The target is a bacterial sensory transduction regulator from Actinomyces.

Target sequence: MPWWTDPDSLTPPVSRARLLFVLARLFDQNLKQIALNKWAASAWHHPVRLSVHDDGDLLLHVESLYGPAFVTDAAALRAHIQATNFAHCLSSIRLVPTSAGHRILASSWTPLMLGAEDEQLRDILRIVVGSTVGPLNDLAEQRGLPASEPVDDPTAAAAVWDAFEAERAQPDDRTGKES

Starting minibinder sequence: DILDNFKKKLKFFEKNKFSKSFLKTILSNIGYFLRKLIKESGGKSEEVKEALKAFKEAYEKIMKRL

Predicted starting complex, target first:
Amino acid sequence: MPWWTDPDSLTPPVSRARLLFVLARLFDQNLKQIALNKWAASAWHHPVRLSVHDDGDLLLHVESLYGPAFVTDAAALRAHIQATNFAHCLSSIRLVPTSAGHRILASSWTPLMLGAEDEQLRDILRIVVGSTVGPLNDLAEQRGLPASEPVDDPTAAAAVWDAFEAERAQPDDRTGKES
Amino acid sequence: DILDNFKKKLKFFEKNKFSKSFLKTILSNIGYFLRKLIKESGGKSEEVKEALKAFKEAYEKIMKRL
């Protein structure tokens, strides 16, 4: 039987509660729950959103968002984002059009069903968060994007995520019932 | 896309050094998740089959290097 199908090949299973405990310690308790499965935080002056999916699998989704929305030549920026993704970072970086302009979103999914020791889990989460946030600064510097205002607390991060979802949900030409 | 992110992670792990403990944990979890997706699709998802095949090949390369 392949090693990757053997649940006993790893250390103790990670529960939702255990994952959240380790995340709270990683962020020094600076997490704000913004939905049943979502928490806002900050790392390296960027907003972070943590989504925990626990419907038979334990899957962590980490997101970060670059500064305010901006207007840019989308084709040139997409080419540069492609090159940054090609540099083999762990996150997937996307250019997201919104009603307020373009935003750069970094995203990473980490399954944790088979579990890990506490130290391994801390290391995994540290690497995943860092590798989601870090490329945003590198990309912005290389392309001369406008400086972002620091986001250093979870309440500020929650506000940024609320605004992003509102901007994303309101295209120029409205609801799906109109043409 | 989750599957695209997994493929990206695999490429990054092939090119960069990480501890055996970290790689074993992450790769085992990715593999288990993909196996579960195959089961849930009843074996019908060609996208997941392809991802699992790519995972197996990448896993062999990464672990052989260790």
């Amino acid at each position: 039987m392949p090693w990757w199908t053997d649940p006993d090949s790893l250390t103790p299973p990670v529960s939702r509660a255990r994952l959240l405990f380790v995340l709270a310690r990683l962020f020094d308790q600076n997490l704000k729950q913004i939905a049943l499965n979502k928490w806002a935080a900050s790392a390296w002056h960027h907003p972070v959103r943590l989504s925990v999916h626990d419907d038979g699998d334990l899957l962590l989704h980490v997101e970060s968002l670059y500064g305010p929305a901006f207007v840019t030549d989308a084709a040139a920026l997409r080419a540069h984002i492609q090159a940054t993704n090609f540099a083999h970072c762990l996150s997937s970086i996307r250019l997201v059009p919104t009603s307020a302009g373009h935003r750069i979103l970094a995203s990473s999914w980490t399954p944790l069903m088979l579990g890990a020791e506490d130290e391994q889990l801390r290391d995994i989460l540290r690497i995943v968060v860092g590798s989601t946030v870090g490329p945003l600064n590198d990309l912005a510097e290389q392309r001369g994007l406008p400086a972002s205002e620091p986001v250093d607390d979870p309440t500020a991060a929650a506000a940024v995520w609320d605004a992003f979802e509102a901007e994303r949900a309101q295209p120029d030409d409205r609801t799906g019932k109109e043409s | 896309d989750i599957l695209d992110n997994f493929k990206k992670k695999l490429k990054f792990f092939e090119k960069n050094k990480f501890s055996k403990s970290f790689l074993k944990t992450i790769l085992s979890n990715i593999g288990y998740f993909l196996r579960k997706l195959i089961k849930e699709s009843g074996g019908k998802s060609e996208e997941v089959k392809e991802a699992l095949k790519a995972f197996k090949e990448a896993y062999e390369k990464i672990m052989k290097r260790l």

All the structures and binding outcomes described here are computed predictions, not measurements.

What does F12S do in the binder's first helix? It is predicted to destabilize the complex severely. In the starting design, Phe12 rests against His88 and Leu90 of the target, while with serine the binder has no reliable placement at all. Serine is small and polar, so it probably cannot replace the broad, greasy surface of the ring.

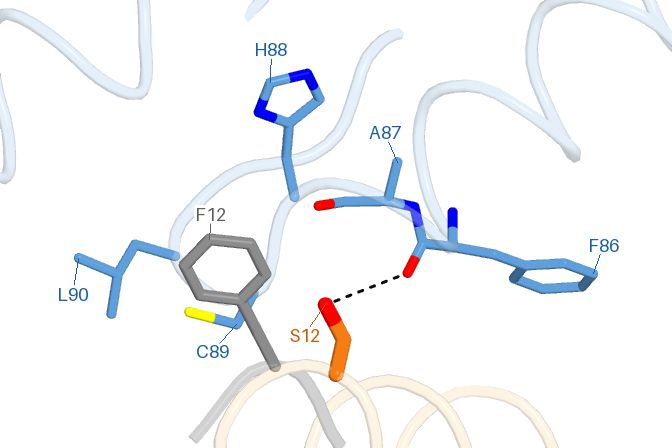
F12S beside target His88 and Leu90, with the old side chain in gray, the new one in orange and the target's residues in blue. Throughout, dashed lines are the polar contacts of just the one model drawn; the discussion ignores those that don't recur across predictions.

What happens with I2P+F12S? Again the complex is predicted to be far less stable. Ile2, near the start of the first helix, normally lies against target Leu59 and Trp109, so this pair alters two hydrophobic contact points, and no dependable binding mode emerges. Since F12S is so costly alone, the round says little about the proline.

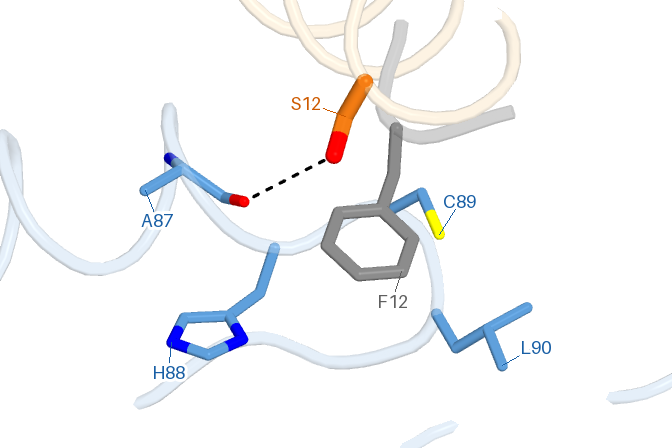
F12S with target Ala87, His88, Cys89 and Leu90.

How does I2P+S21D fare? The pair is predicted to strongly destabilize the complex. Besides replacing Ile2, it puts a negative charge on the second helix, where Ser21 makes a hydrogen bond to target Gln120. The binder's position becomes uncertain, and either mutation could be responsible.

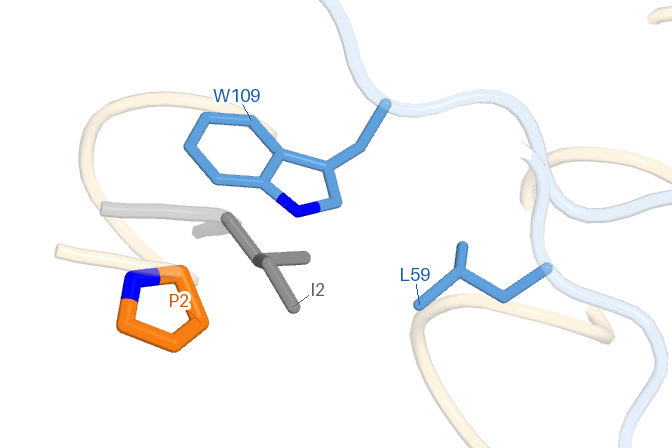
I2P near target Leu59 and Trp109, with the variant laid onto the earlier design's pose.

What about K9Q+N29Q, one mutation in each of the first two helices? Together they are predicted to stabilize the complex greatly, and this variant becomes the best design so far. Like the lysine before it, Gln9 touches target Leu90 and hydrogen bonds to the backbone of Trp109, though it gives up a bond to Ser108. Gln29 keeps the asparagine's partners, lying against target Pro111, Leu112 and Leu114 and bonding to the backbone of Met113 and Leu114.

Elsewhere, binder Phe12 now reaches target Ser131 and binder Phe33 reaches target Met113, while binder Ser28 leaves target Leu10. Glutamine's neutral, flexible amide suits exposed backbone among hydrophobic residues, and it may let the helices settle more snugly. Neither mutation is tested alone, so the credit belongs to the pair.

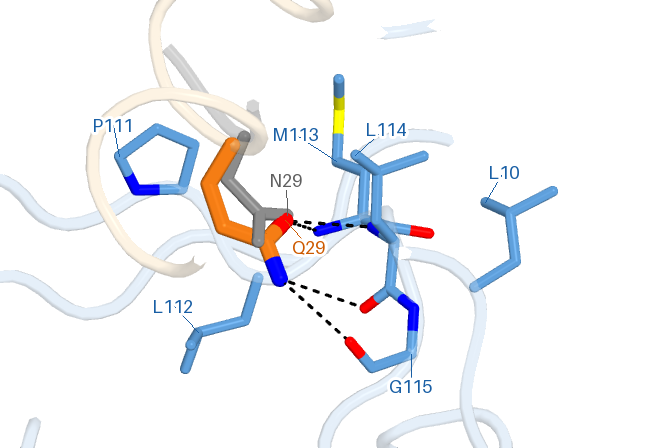
N29Q alongside the target loop, including Pro111, Leu112, Met113 and Leu114.

With both glutamines in place, what does I2P do by itself? A large loss of complex stability is predicted. Ile2's packing against target Leu59 and Trp109 gives way to a model with no trustworthy arrangement of the two proteins. Proline is often tolerated at the start of a helix, so its short reach toward those hydrophobic residues may matter more than its effect on the backbone.

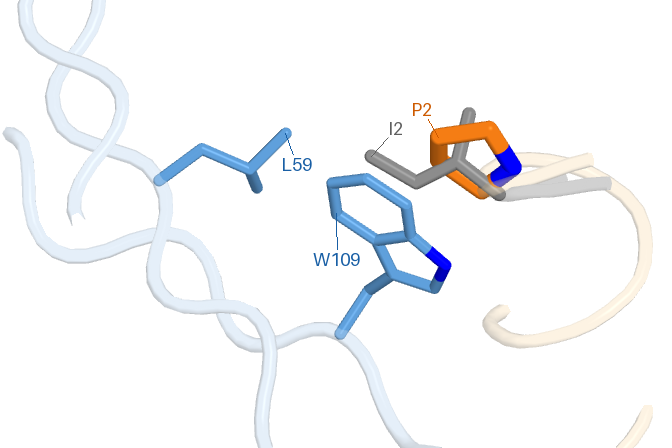
I2P next to target Leu59 and Trp109.

Does the charge reversal R35E in the second helix make a difference? The predicted stability of the complex is essentially unchanged, and the mutation is not kept. Arginine and glutamate both lean on target Trp4, which suggests that this contact cares little about charge. Binder Lys15 picks up a contact with target His88, and binder Ser28 a hydrogen bond to the backbone of target Trp4, without any net benefit.

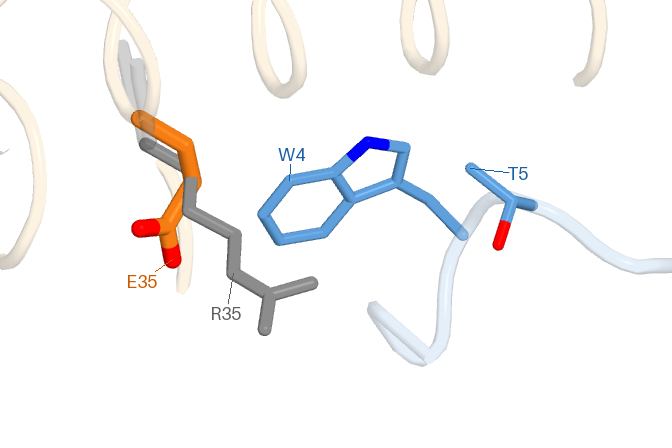
R35E with target Trp4 and Thr5.

What comes of F55W in the third helix? It is predicted to stabilize the complex, and it joins the two glutamines in the best design so far. Phe55 sits against target Trp3, yet the tryptophan that replaces it has no consistent contact with the target. The contacts therefore don't explain the gain. The larger ring might help the binder's own helices pack together, but that is a guess.

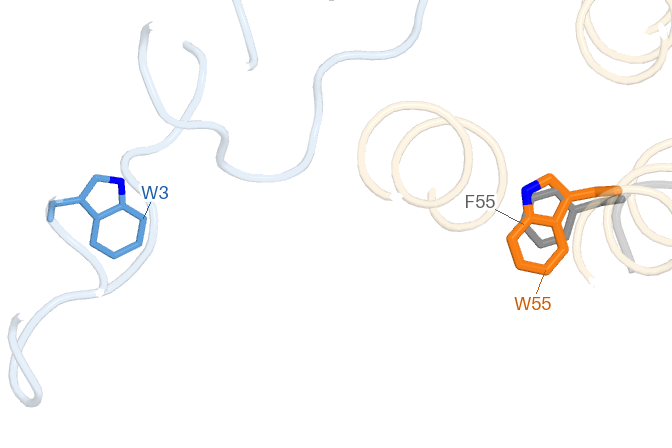
F55W and target Trp3.

How does I2P behave in the design that carries Trp55? Here too it is predicted to destabilize the complex sharply. Once Ile2 is no longer there to meet target Leu59 and Trp109, the binder cannot be placed with confidence. Whatever Trp55 contributes, it does not make up for this change.

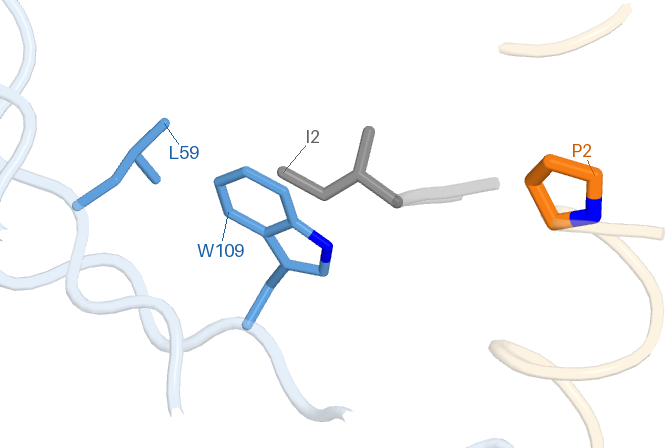
I2P beside target Leu59 and Trp109, with the variant superimposed on the earlier design's pose.

What is the effect of K8Y in the first helix? The complex is predicted to become less stable. In the best design so far, Lys8 lies along target Phe86 and Ser91 and donates hydrogen bonds to the backbone of both. Tyrosine touches Asn85 and Ser92 instead and makes neither bond. Binder Ser21 and Thr25 gain hydrogen bonds to target Gln120, but apparently these do not compensate. A flexible chain ending in an amine seems better suited to those backbone carbonyls than a stiff ring.

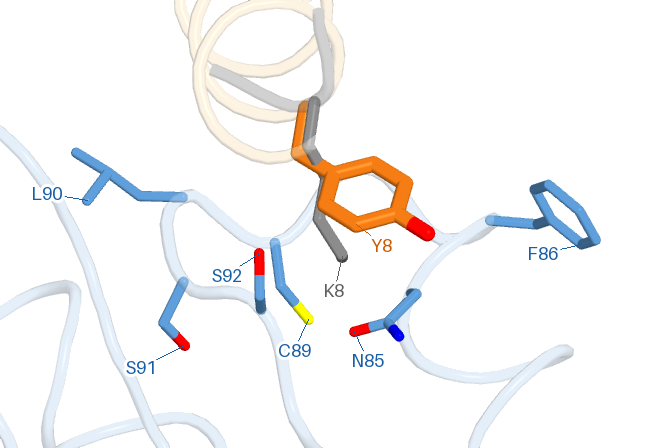
K8Y among target Asn85, Phe86, Ser91 and Ser92.

And I2P+K8Q? This combination is predicted to destabilize the complex heavily. It replaces both the isoleucine against target Leu59 and Trp109 and the lysine bonded to target Phe86 and Ser91, and no convincing docked structure results. I2P alone could account for that, so whether glutamine can serve at position 8 remains open.

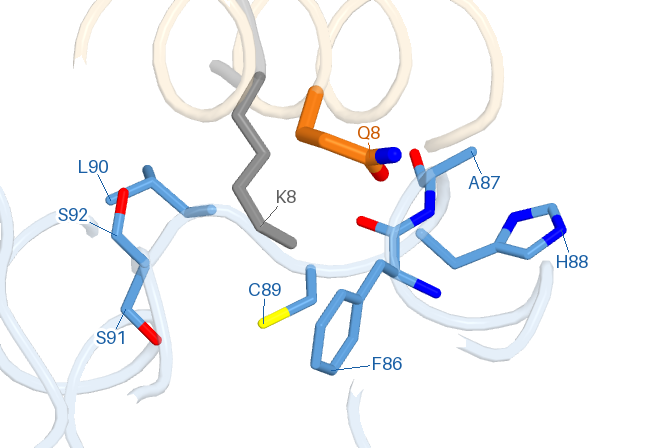
K8Q near target Phe86 and Ser91, with the variant overlaid on the earlier design's pose.

Where does I26K+S28A, in the second helix, lead? The two are predicted to destabilize the complex. Ile26 only grazes target Thr110 and Ile124, whereas Lys26 hydrogen bonds to Thr110. Ser28 just brushes target Leu114, whereas Ala28 nestles against Trp3 and Trp4. Binder Ser21 also gains a bond to target Gln120.

Against these additions, binder Phe12 loses target Ser131 and binder Lys36 loses target Met113. Putting a charge in a hydrophobic spot may be costly, though the two mutations cannot be separated. New contacts alone do not make a better design.

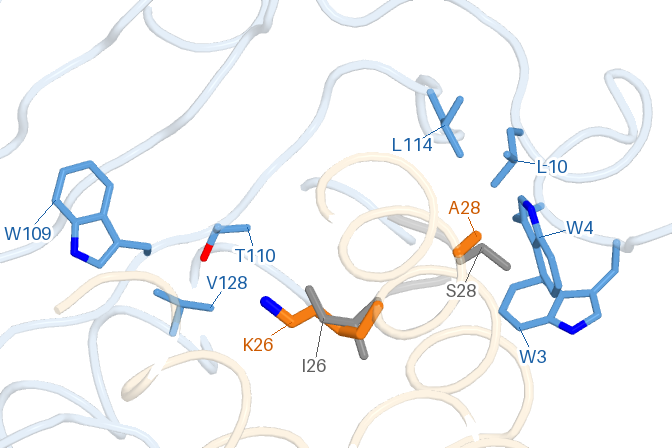
I26K+S28A with target Trp3, Trp4, Thr110 and Leu114.

What does the model make of F12Y+I30F? It predicts a less stable complex. Tyr12 keeps the phenylalanine's contacts with target His88, Cys89, Leu90 and Ser131, and its hydroxyl adds a hydrogen bond to Ser131. On the second helix, Phe30 meets target Pro111 just as isoleucine does. Binder Thr25 gains a bond to target Gln120, but binder Ile2 loses touch with target Leu59. The added bulk may nudge the binder out of position, although the contacts do not show which mutation is at fault.

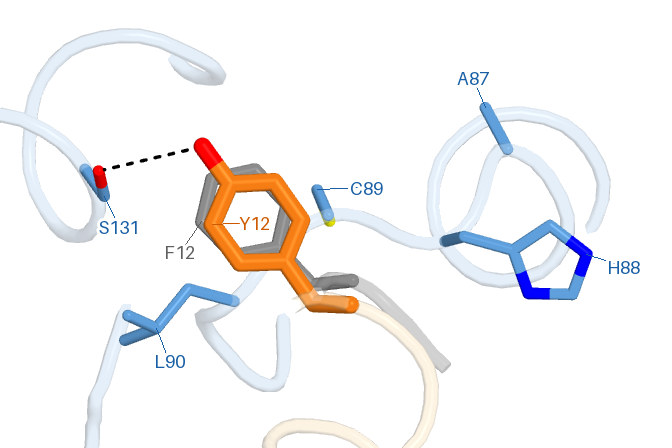
F12Y against target His88, Cys89, Leu90 and Ser131.

How about F13Q+S21P? The prediction is a steep drop in the stability of the complex. Phe13, in the first helix, helps cover target Leu90, while Ser21 has only a marginal contact with target Gln120. The variant finds no well-defined position on the target. Trading a hydrophobic ring for an amide could be the cause, as could proline's constraint on the second helix.

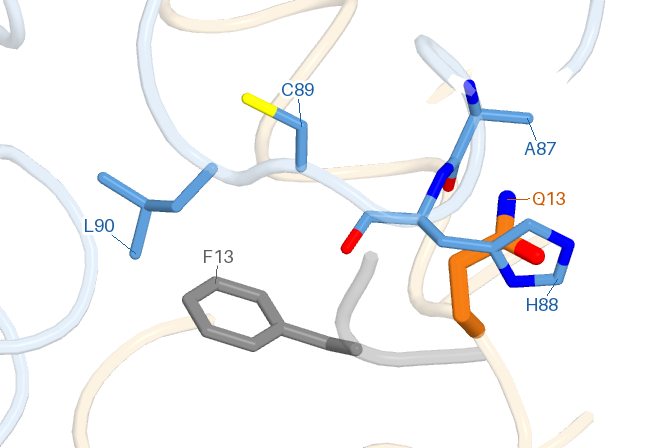
F13Q near target His88 and Leu90, with the variant laid onto the earlier design's pose.

What follows from F12W+K36R? These mutations are predicted to destabilize the complex substantially. Trp12 still covers target His88, Cys89 and Leu90 but misses Ser131. On the second helix, Arg36 preserves the lysine's salt bridge to target Asp57 but not its packing against Asp57 and Met113. Binder Lys8 also loses its bond to the backbone of target Ser91, while binder Gln29 gains one to the backbone of target Gly115. Both mutations keep the side chain's general chemistry, so shape is the likelier problem, at one site or both.

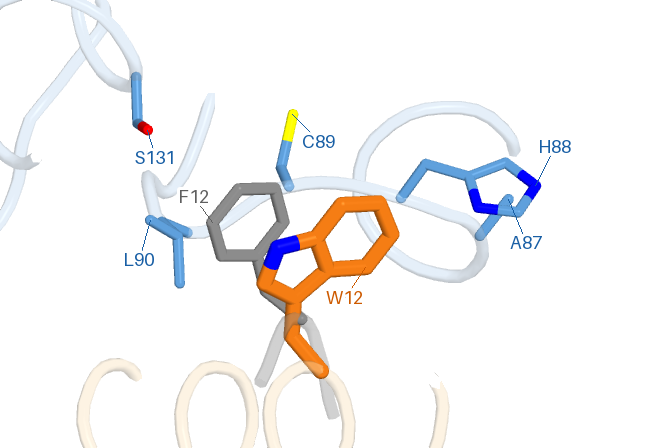
F12W with target His88, Cys89, Leu90 and Ser131.

Does N5D, in the first helix, change anything? It is predicted to destabilize the complex by a wide margin. Asn5 hydrogen bonds to target Ser92 and to the backbone of Leu90 and Trp109, and it rests on Ser108 and Trp109. Aspartate keeps much of this but loses the Leu90 bond and the Ser108 contact, and binder Phe12 slips away from target Ser131.

The two side chains are nearly the same shape, but asparagine can both donate and accept hydrogen bonds, while charged aspartate only accepts them. Losing a donor and placing a charge in a close-fitting site probably explains the cost.

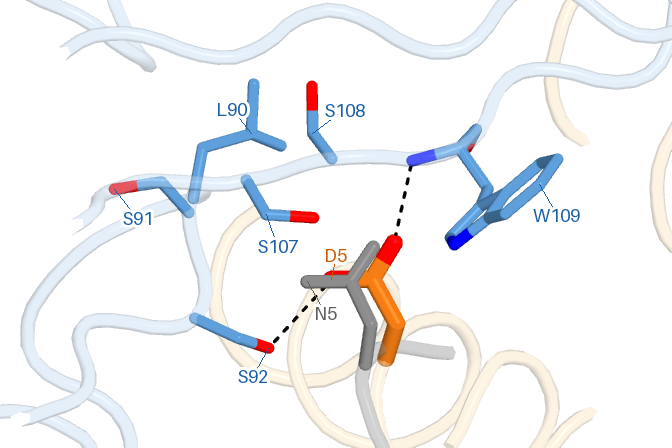
N5D among target Leu90, Ser92, Ser108 and Trp109.

What happens under K15N+K36H? The complex is predicted to be much less stable. Lys15, in the first helix, only skims target Ala87 and His88, and asparagine there makes no lasting contact. His36 still touches target Met113 but offers Asp57 a hydrogen bond in place of a salt bridge, and binder Phe12 again loses target Ser131. Because histidine is mostly neutral, the missing charge pair is a plausible cause, though K15N may contribute.

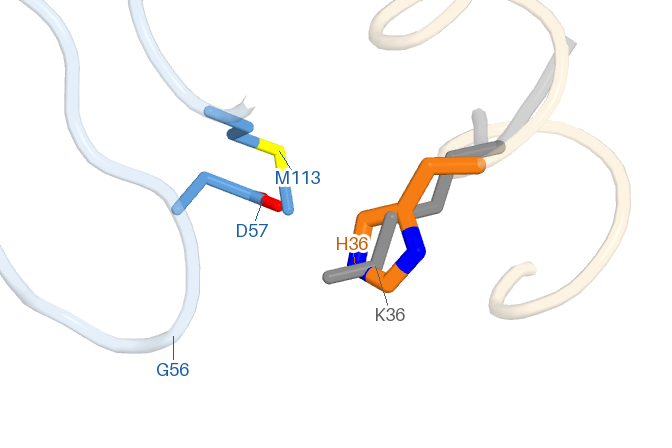
K36H beside target Asp57 and Met113.

How do the first-helix mutations F6V+K11E play out? They are predicted to destabilize the complex greatly. Phe6 lies against target Trp109 and Pro111, while Lys11 hardly reaches target Ala87. With valine and glutamate, the model cannot settle on where the binder sits. Valine is probably too short to replace the ring and is less comfortable in a helix, but the charge reversal cannot be ruled out.

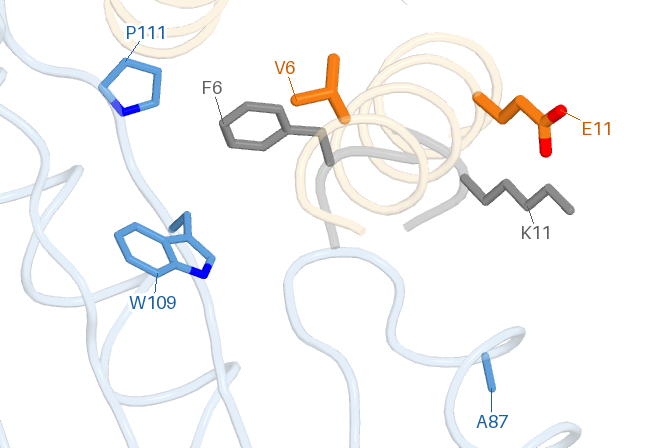
F6V+K11E with target Ala87, Trp109 and Pro111.

What does Q29Y+F33H do on the second helix? A major destabilization of the complex is predicted. Gln29 normally bonds to the backbone of target Met113 and Leu114, and Phe33 spans target Asp57, Leu59, Pro111 and Met113. The variant has no credible bound arrangement. Tyrosine lacks the amide and histidine is smaller and more polar than phenylalanine, so either could spoil the fit.

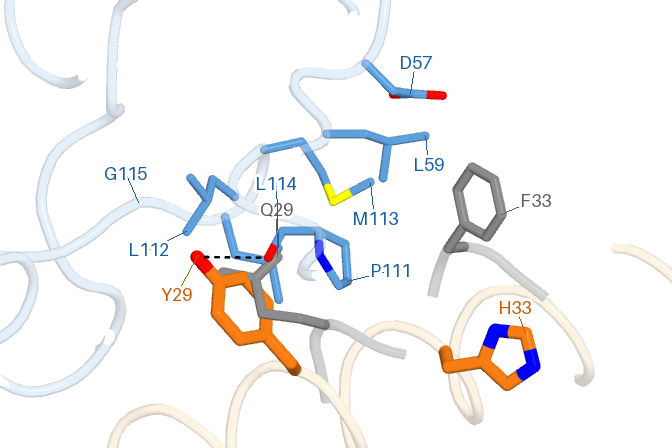
Q29Y+F33H with target Asp57, Leu59, Pro111, Met113 and Leu114.

The best design overall carries K9Q+N29Q+F55W. It is predicted to form a far more stable complex than the starting design, and its interface is modelled with confidence.

Final sequence: DILDNFKKQLKFFEKNKFSKSFLKTILSQIGYFLRKLIKESGGKSEEVKEALKAWKEAYEKIMKRL

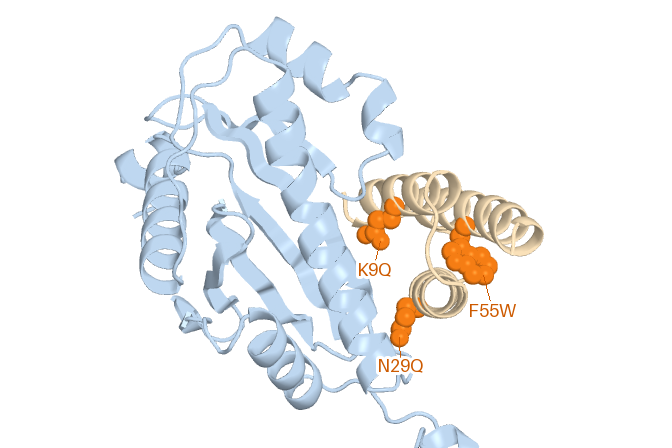
The whole final complex, with the target in pale blue, the binder in pale orange and the side chains changed by K9Q+N29Q+F55W as orange spheres.

For this target, the predictions favor hydrophobic side chains on the binder's first two helices, interspersed with well-placed hydrogen bonds. Single mutations give the clearest evidence: Ile2 against target Leu59 and Trp109, Phe12 over target His88 and Leu90, and Asn5 and Lys8 donating bonds to the target's backbone. Trp55 is also favored, for reasons the interface does not reveal, while position 35 accepts either charge.

Paired mutations support glutamines at binder positions 9 and 29, phenylalanines at 6, 13 and 33, and Lys36 opposite target Asp57. Binder Phe18 and Phe22 cover target Ile127 in the model but are untested. The predictions argue against proline at position 2, serine at 12, aspartate at 5 and tyrosine at 8. Less directly, they discourage enlarging side chains that already fit, or adding a hydrogen bond at the expense of existing packing.